Researcher: The target is a bacterial ArsR family transcriptional regulator: MFIGISGISDIIIGASSLPDKLEYRKKSIYLCVMKQLEIFKALSNKTRLEILQWLKDPEASFPEQAHVSGFELGVCVGEIQRKAGLTQSTVSEYLSILQRAGLVTSTRVGQWTYYKRNDIAFDELSKIIQSDI

The starting nanobody is: QVQLQESGGGLVQPGGSLRLSCAASGRTYFTIDMSWFRQAPGKEREFVAVADRVLDELFYADSVQGRFTVSRDDAKNTVYLQMNSLKPEDTAVYYCAILIVTFGGGVHEYWGQGTQVTVSS

Predicted starting complex, target first:
Amino acid sequence: MFIGISGISDIIIGASSLPDKLEYRKKSIYLCVMKQLEIFKALSNKTRLEILQWLKDPEASFPEQAHVSGFELGVCVGEIQRKAGLTQSTVSEYLSILQRAGLVTSTRVGQWTYYKRNDIAFDELSKIIQSDI
Amino acid sequence: QVQLQESGGGLVQPGGSLRLSCAASGRTYFTIDMSWFRQAPGKEREFVAVADRVLDELFYADSVQGRFTVSRDDAKNTVYLQMNSLKPEDTAVYYCAILIVTFGGGVHEYWGQGTQVTVSS
């Protein structure tokens, strides 16, 4: 059975009803939905929200960095840890959660890792919230 | 919510080539894939090719494998179909479709109005 209806379409998804060439869709839909949920789960924590606020304007939140000029690469993990007042393992976990959700990106230079807010992701998120919720 | 604009159809001789384009506008966030289907007179609409954005893979109907190439330009929200070595049996209206998921898992499919491809001497 082919699913494709003009205009507003709800797709009927069953493994046995999809053409062989479209079987990938079940996995792609699942991954996309799980990514959407992961974003909101990542935002559902006070400290992770604070980290994102600091990364939105790092010059207002952090001192001058020791190993790079300015904040072009983002903020070093050590500075984020210091400001958050948390253990290294907790800060690393929080940044990993934000990164898996696509809300921050990282750059490694030598032994130093810098984190930067993903402004494109937030622009997209605001539009999705407006249109879908 | 999504509008699709196909272009590039026309009349071509057997063995010739055409390139179809389909531009999507509107709510195109969380696109699963963009695809091409075709419908010849008196026949059911059939799958031609798909460009999956999530797994970054391309799939083709057996009848076009090796002759057609689907590609995407994500910056333009556009999918293309390069059709080479065209045969009279490729004559059909070609439709573009986009599959989108909304928050909460709602799945929506939107279709263009189609572009005619005619392969004839």
């Amino acid at each position: 059975m082919f699913i494709g209806i003009s205009g507003i379409s709800d797709i009927i998804i069953g493994a046995s009803s999809l053409p062989d060439k479209l079987e990938y869709r079940k996995k792609s839909i699942y991954l996309c939905v799980m990514k959407q949920l992961e974003i909101f789960k990542a935002l559902s924590n006070k400290t992770r929200l604070e980290i994102l606020q600091w990364l939105k304007d790092p010059e207002a939140s952090f001192p001058e960095q020791a190993h790079v000029s300015g904040f072009e690469l983002g903020v070093c993990v050590g500075e984020i840890q210091r400001k958050a007042g948390l253990t290294q393992s907790t800060v690393s976990e929080y940044l990993s959660i934000l990164q898996r959700a696509g809300l921050v990106t990282s750059t490694r230079v030598g032994q130093w890792t810098y984190y930067k807010r993903n402004d494109i992701a937030f622009d997209e998120l605001s539009k999705i919230i407006q249109s879908d919720i | 919510q999504v509008q699709l604009q196909e272009s590039g159809g026309g009349l071509v001789q057997p063995g010739g080539s055409l390139r179809l384009s389909c531009a999507a506008s509107g709510r195109t966030y969380f696109t699963i894939d963009m695809s091409w289907f075709r419908q010849a007179p008196g026949k059911e609409r059939e799958f031609v090719a798909v460009a999956d954005r999530v797994l970054d893979e391309l799939f083709y109907a057996d009848s076009v494998q090796g002759r057609f190439t689907v590609s995407r330009d994500d910056a333009k929200n556009t999918v293309y179909l390069q059709m080479n070595s065209l045969k009279p049996e490729d004559t059909a209206v070609y439709y573009c479709a986009i599959l989108i998921v909304t928050f909460g898992g709602g799945v929506h499919e939107y279709w263009g109005q189609g572009t005619q491809v005619t392969v004839s001497s």

Where do they meet?

Modeller: Mainly on target helices, where charged K21, R25 and D132 flank nonpolar I29, C32, F40 and I128. Numbering runs sequentially along each chain, without an antibody scheme. All structures and outcomes here are computed, and no affinity is measured. Each mutant is compared with the reference, the best design so far.

Researcher: What does S35→R in the binder's CDR1 do?

Modeller: It is predicted to impair binding. The serine only grazes target R25, and the mutant has no reliable pose. A long, positive side chain may fit poorly beside that arginine.

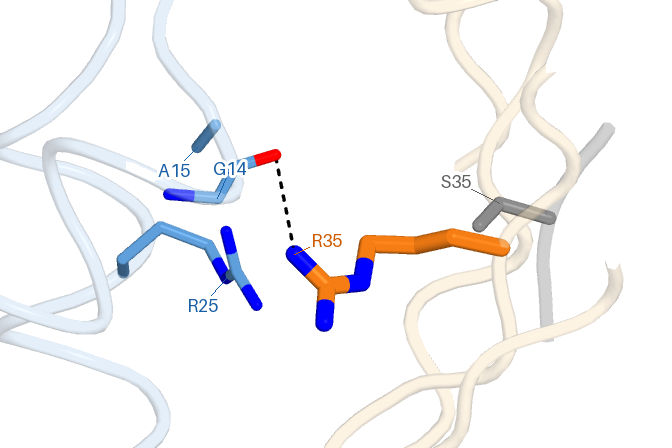
S35→R near target G14, A15 and R25, with the old side chain gray, the new one orange and target residues blue. Only one of the repeated predictions is pictured each time, with dashes for its possible hydrogen bonds; the text goes by what most predictions agree on, which may be fewer bonds.

Researcher: And L99→R in CDR3?

Modeller: The edit is predicted to diminish binding. Leucine rests against target R25, whereas arginine brings a like charge close, probably repelling it. The binder shifts, and its I32 leaves target S28 and I29.

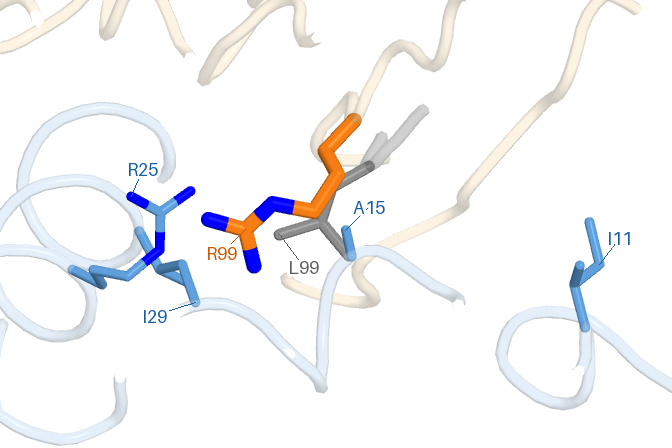
L99→R beside target I11, R25 and I29.

Researcher: What about V54→T and F59→W in CDR2, with F103→L in CDR3?

Modeller: Together they are predicted to boost binding, and this mutant becomes the reference. Threonine keeps valine's packing on target S28 and L31, while tryptophan loses phenylalanine's contact with target Y24. Leucine retains target Q36, F40, D132 and I133 and adds I128 and I129. The pose also moves, and no edit can take the credit alone.

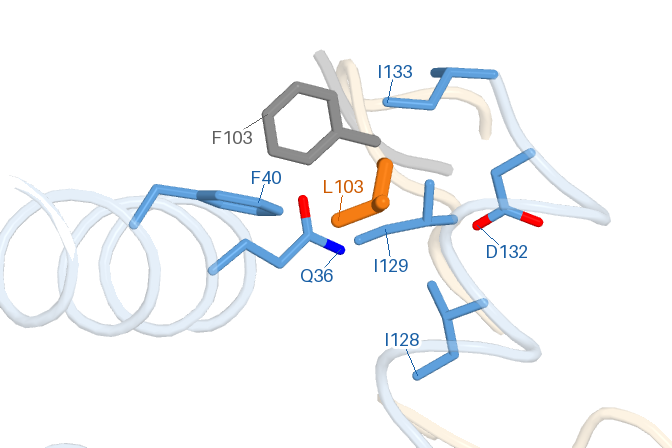
F103→L among target Q36, F40, I128, I129, D132 and I133.

Researcher: Suppose F30→R and I32→P in CDR1 accompany L99→M?

Modeller: That is predicted to impair binding severely, leaving no dependable pose. In the reference, F30 covers target C32, Q36, I39 and I128, I32 meets target S28, I29 and C32, and L99 touches target R25. Charge on a largely nonpolar patch or proline's backbone constraint could be responsible.

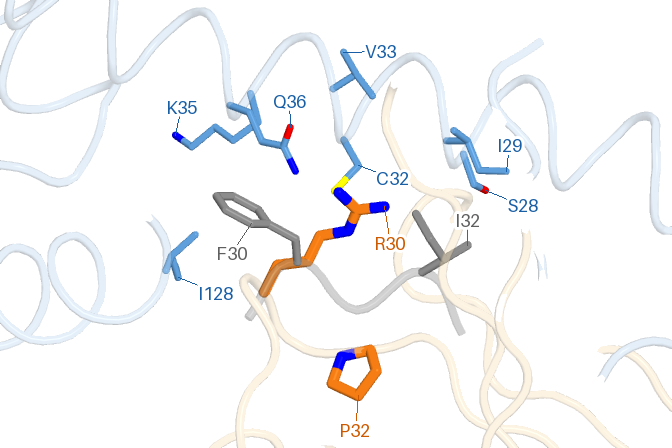
F30→R and I32→P, overlaid on the reference pose, near target S28, I29, C32, Q36 and I128.

Researcher: And F30→M alone?

Modeller: Predicted binding is about unchanged, so the reference stays. Methionine keeps target C32, Q36 and I128 and trades I39 for V33, suggesting that nonpolar bulk matters more here than a ring.

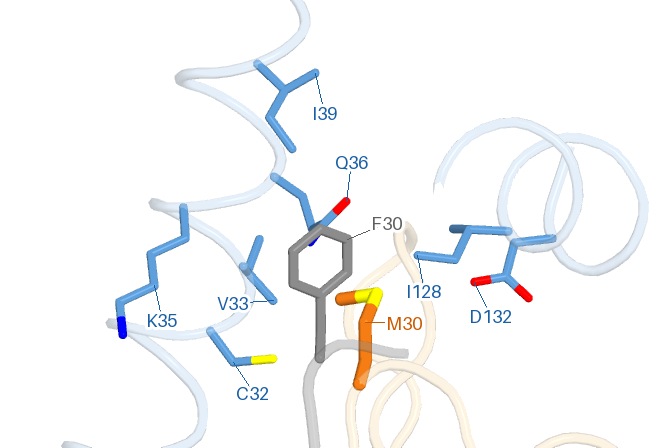
F30→M near target C32, V33, Q36, I39 and I128.

Researcher: What does reverting with L103→F do?

Modeller: It is predicted to diminish binding. Phenylalanine keeps the backbone hydrogen bond to target D132 but loses target I129. This isolates a benefit of leucine, whose branched shape seems to fit between these helices better than a flat ring.

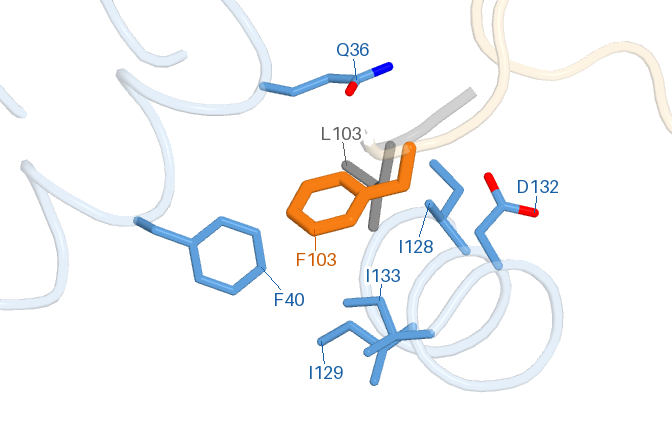
L103→F among target F40, I128, I129, D132 and I133.

Researcher: How about I32→Y with V101→Y and V107→Q in CDR3?

Modeller: The combination is predicted to impair binding sharply, with no trustworthy pose. All the original side chains pack on target I29, and I32 and V101 also on target C32. Larger, more polar replacements may crowd that patch.

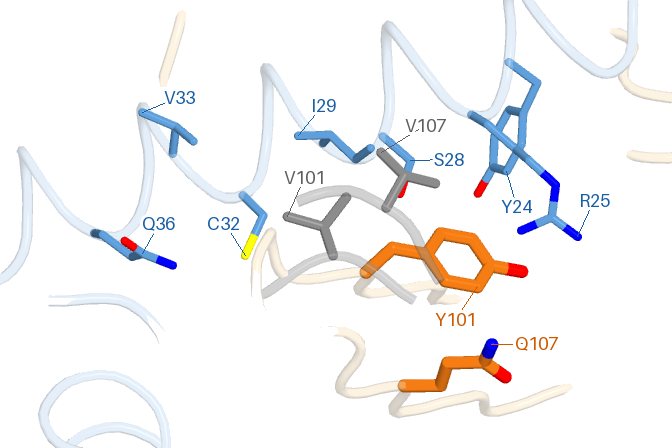
V101→Y and V107→Q around target I29, C32 and Q36.

Researcher: What happens with L99→Q?

Modeller: This edit is predicted to diminish binding. Glutamine leaves target R25, packs on target I8 and hydrogen-bonds to target S9. As the pose shifts, binder I32 loses target S28 and I29, and binder E109 loses its salt bridge to target R25. Since neutral glutamine and positive arginine both disturb I32, leucine's nonpolar packing may help seat the binder.

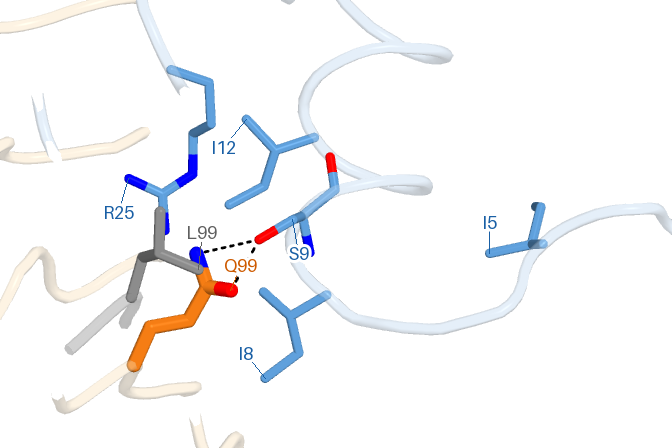
L99→Q near target I8, S9 and R25.

Researcher: And L99→D, G106→W and H108→N, all in CDR3?

Modeller: They are predicted to impair binding greatly, and no credible pose emerges. Aspartate could complement target R25 but gives up leucine's nonpolar surface. Neither G106 nor H108 has a steady target contact, so contacts cannot explain their part.

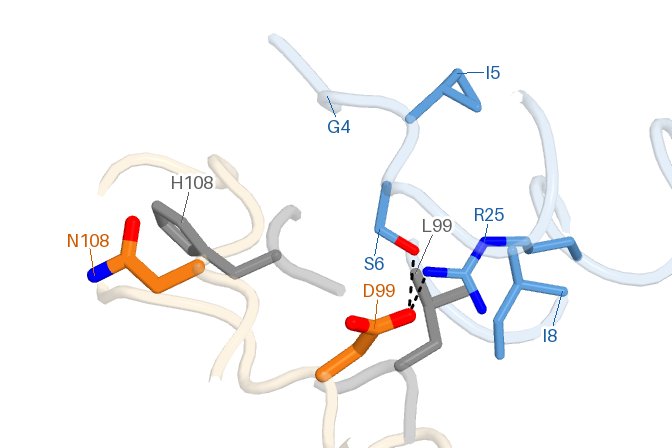
L99→D and H108→N near target I5, I8 and R25.

Researcher: What of D33→N in CDR1, T54→Q and T102→V in CDR3?

Modeller: This mutant is predicted to diminish binding drastically, and its pose is uncertain. D33 hydrogen-bonds to target Y24 and forms a salt bridge with target R25, which neutral asparagine cannot do. However, T54 also packs on target S28 and L31, and T102 on target D132, so the cause stays open.

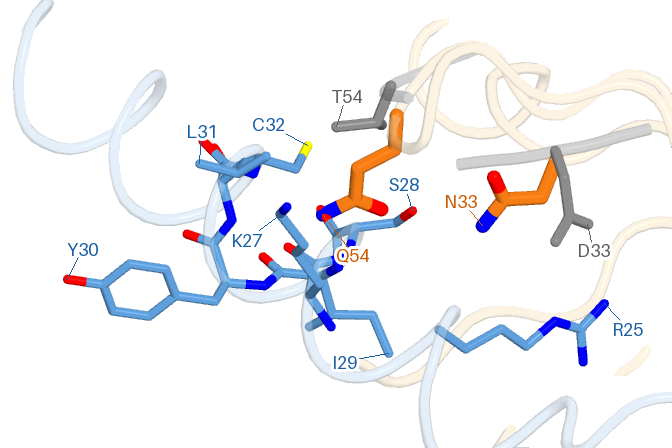
T54→Q and D33→N, overlaid on the reference pose, near target R25, S28 and L31.

Researcher: And D33→E?

Modeller: Glutamate is predicted to improve binding, giving a new reference. It drops the hydrogen bond to target Y24 but forms salt bridges with both target K21 and R25, probably thanks to its longer reach. The pose adjusts, bringing binder R27 onto target I128.

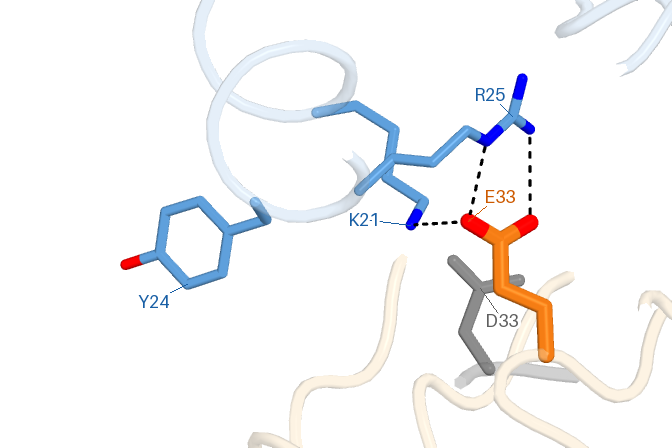
D33→E beside target K21, Y24 and R25.

Researcher: What does Y110→N in CDR3 do?

Modeller: It is predicted to leave binding much the same, and is not kept. Neither side chain steadily touches the target, although binder F47 loses target I13.

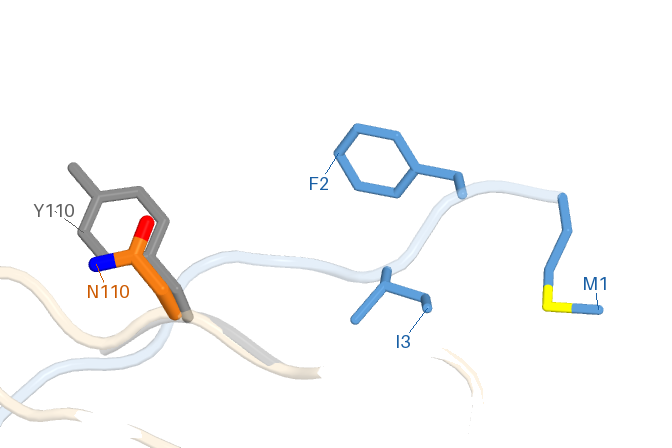
Y110→N with target M1, F2 and I3.

Researcher: How do R27→K, F30→V and E33→L fare in CDR1?

Modeller: They are predicted to impair binding heavily, with no reliable pose. In the reference, R27 hydrogen-bonds to target S131 and pairs with target D132. Lysine keeps the charge but offers fewer hydrogen bonds, valine shrinks F30's packing surface, and leucine cannot form E33's salt bridges. Any of these could contribute.

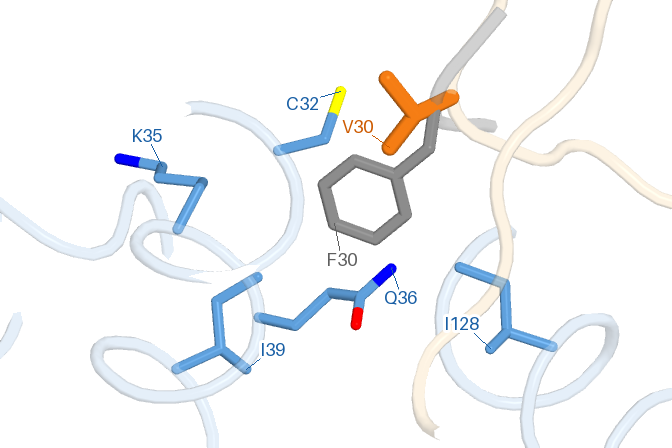
F30→V, overlaid on the reference pose, near target C32, K35, Q36 and I128.

Researcher: And R27→Y, T28→S and F30→Y in that loop?

Modeller: The set is predicted to diminish binding steeply, and the pose cannot be trusted. Position 27 loses the charge that pairs with target D132, while position 30 adds a hydroxyl where phenylalanine packs on target C32 and I128. T28 only brushes target E124. Their effects cannot be separated.

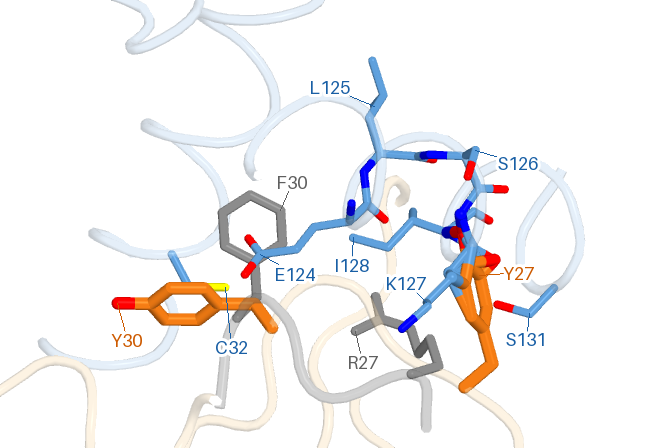
R27→Y and F30→Y around target C32, E124, I128 and S131.

Researcher: What about Y29→L, also in CDR1?

Modeller: Leucine is predicted to boost binding, and this mutant becomes the reference. It keeps tyrosine's packing on target E124 and I128 and adds a backbone hydrogen bond to E124, while binder L103 regains target I129. The smaller side chain may let the loop settle closer.

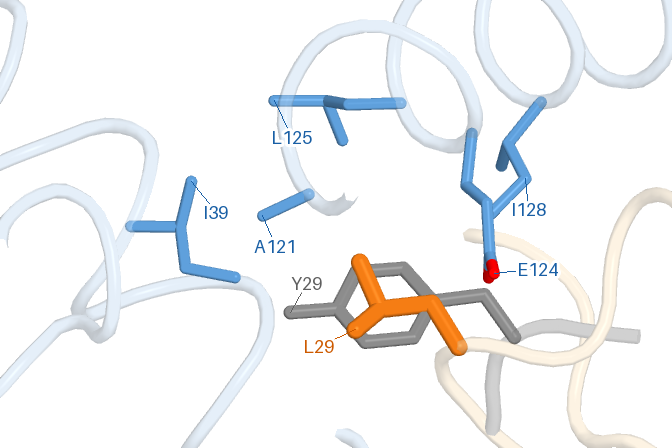
Y29→L near target E124, L125 and I128.

Researcher: And I32→G with E57→Q in CDR2 and E109→Y in CDR3?

Modeller: These edits are predicted to impair binding substantially. Glycine loses target C32 and scarcely reaches target S28, glutamine loses target Y24, and tyrosine keeps target I11. In the shifted pose, binder E33 and D52 lose their salt bridges to target K21. Lost packing and charge pairing may both matter.

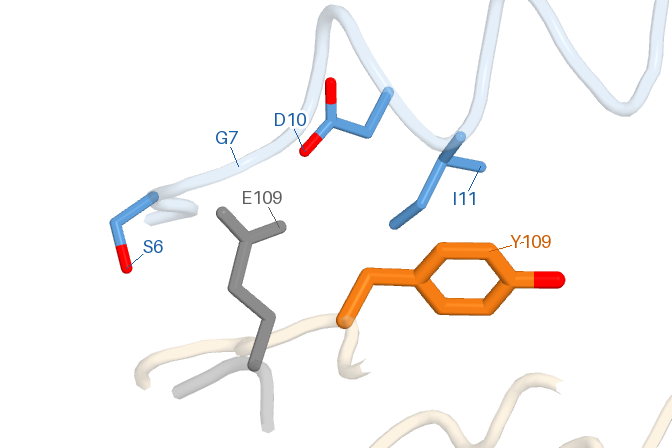
E109→Y near target G7, D10 and I11.

Researcher: Which design comes out best overall?

Modeller: The one carrying Y29→L, D33→E, V54→T, F59→W and F103→L, which is predicted to improve binding greatly over the start: QVQLQESGGGLVQPGGSLRLSCAASGRTLFTIEMSWFRQAPGKEREFVAVADRTLDELWYADSVQGRFTVSRDDAKNTVYLQMNSLKPEDTAVYYCAILIVTLGGGVHEYWGQGTQVTVSS

Its modelled interface is confident, with binder W59 now resting on target D20, K21 and Y24.

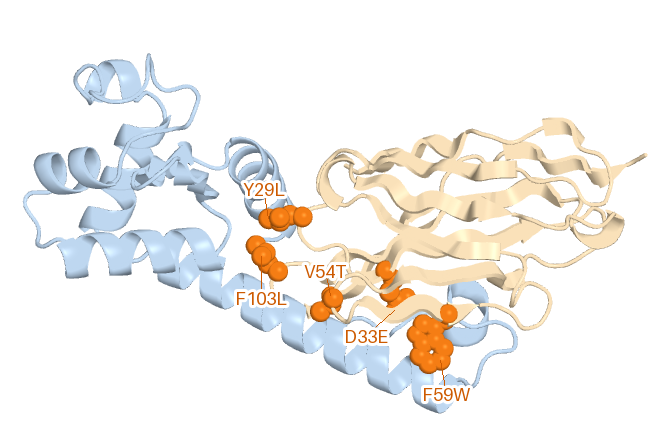
The final complex, with the target pale blue, the binder pale orange and changed side chains as orange spheres.

Researcher: What does this target want from a binder?

Modeller: The predictions favor glutamate at binder position 33, reaching target K21 and R25, and leucine at 29, 99 and 103, against target I128, R25 and the F40–I129 region respectively. Position 30 takes phenylalanine or methionine over target C32 and I128. Binder I32, V101 and V107 cover the target's I29–C32 patch, and binder R27 pairs with target D132, though these are only changed alongside other edits.

The predictions disfavor arginine near target R25, glutamine at binder position 99 and phenylalanine at 103. Less certainly, they argue against stripping the charge from binder positions 27 and 33, or putting bulky polar side chains on the nonpolar patch.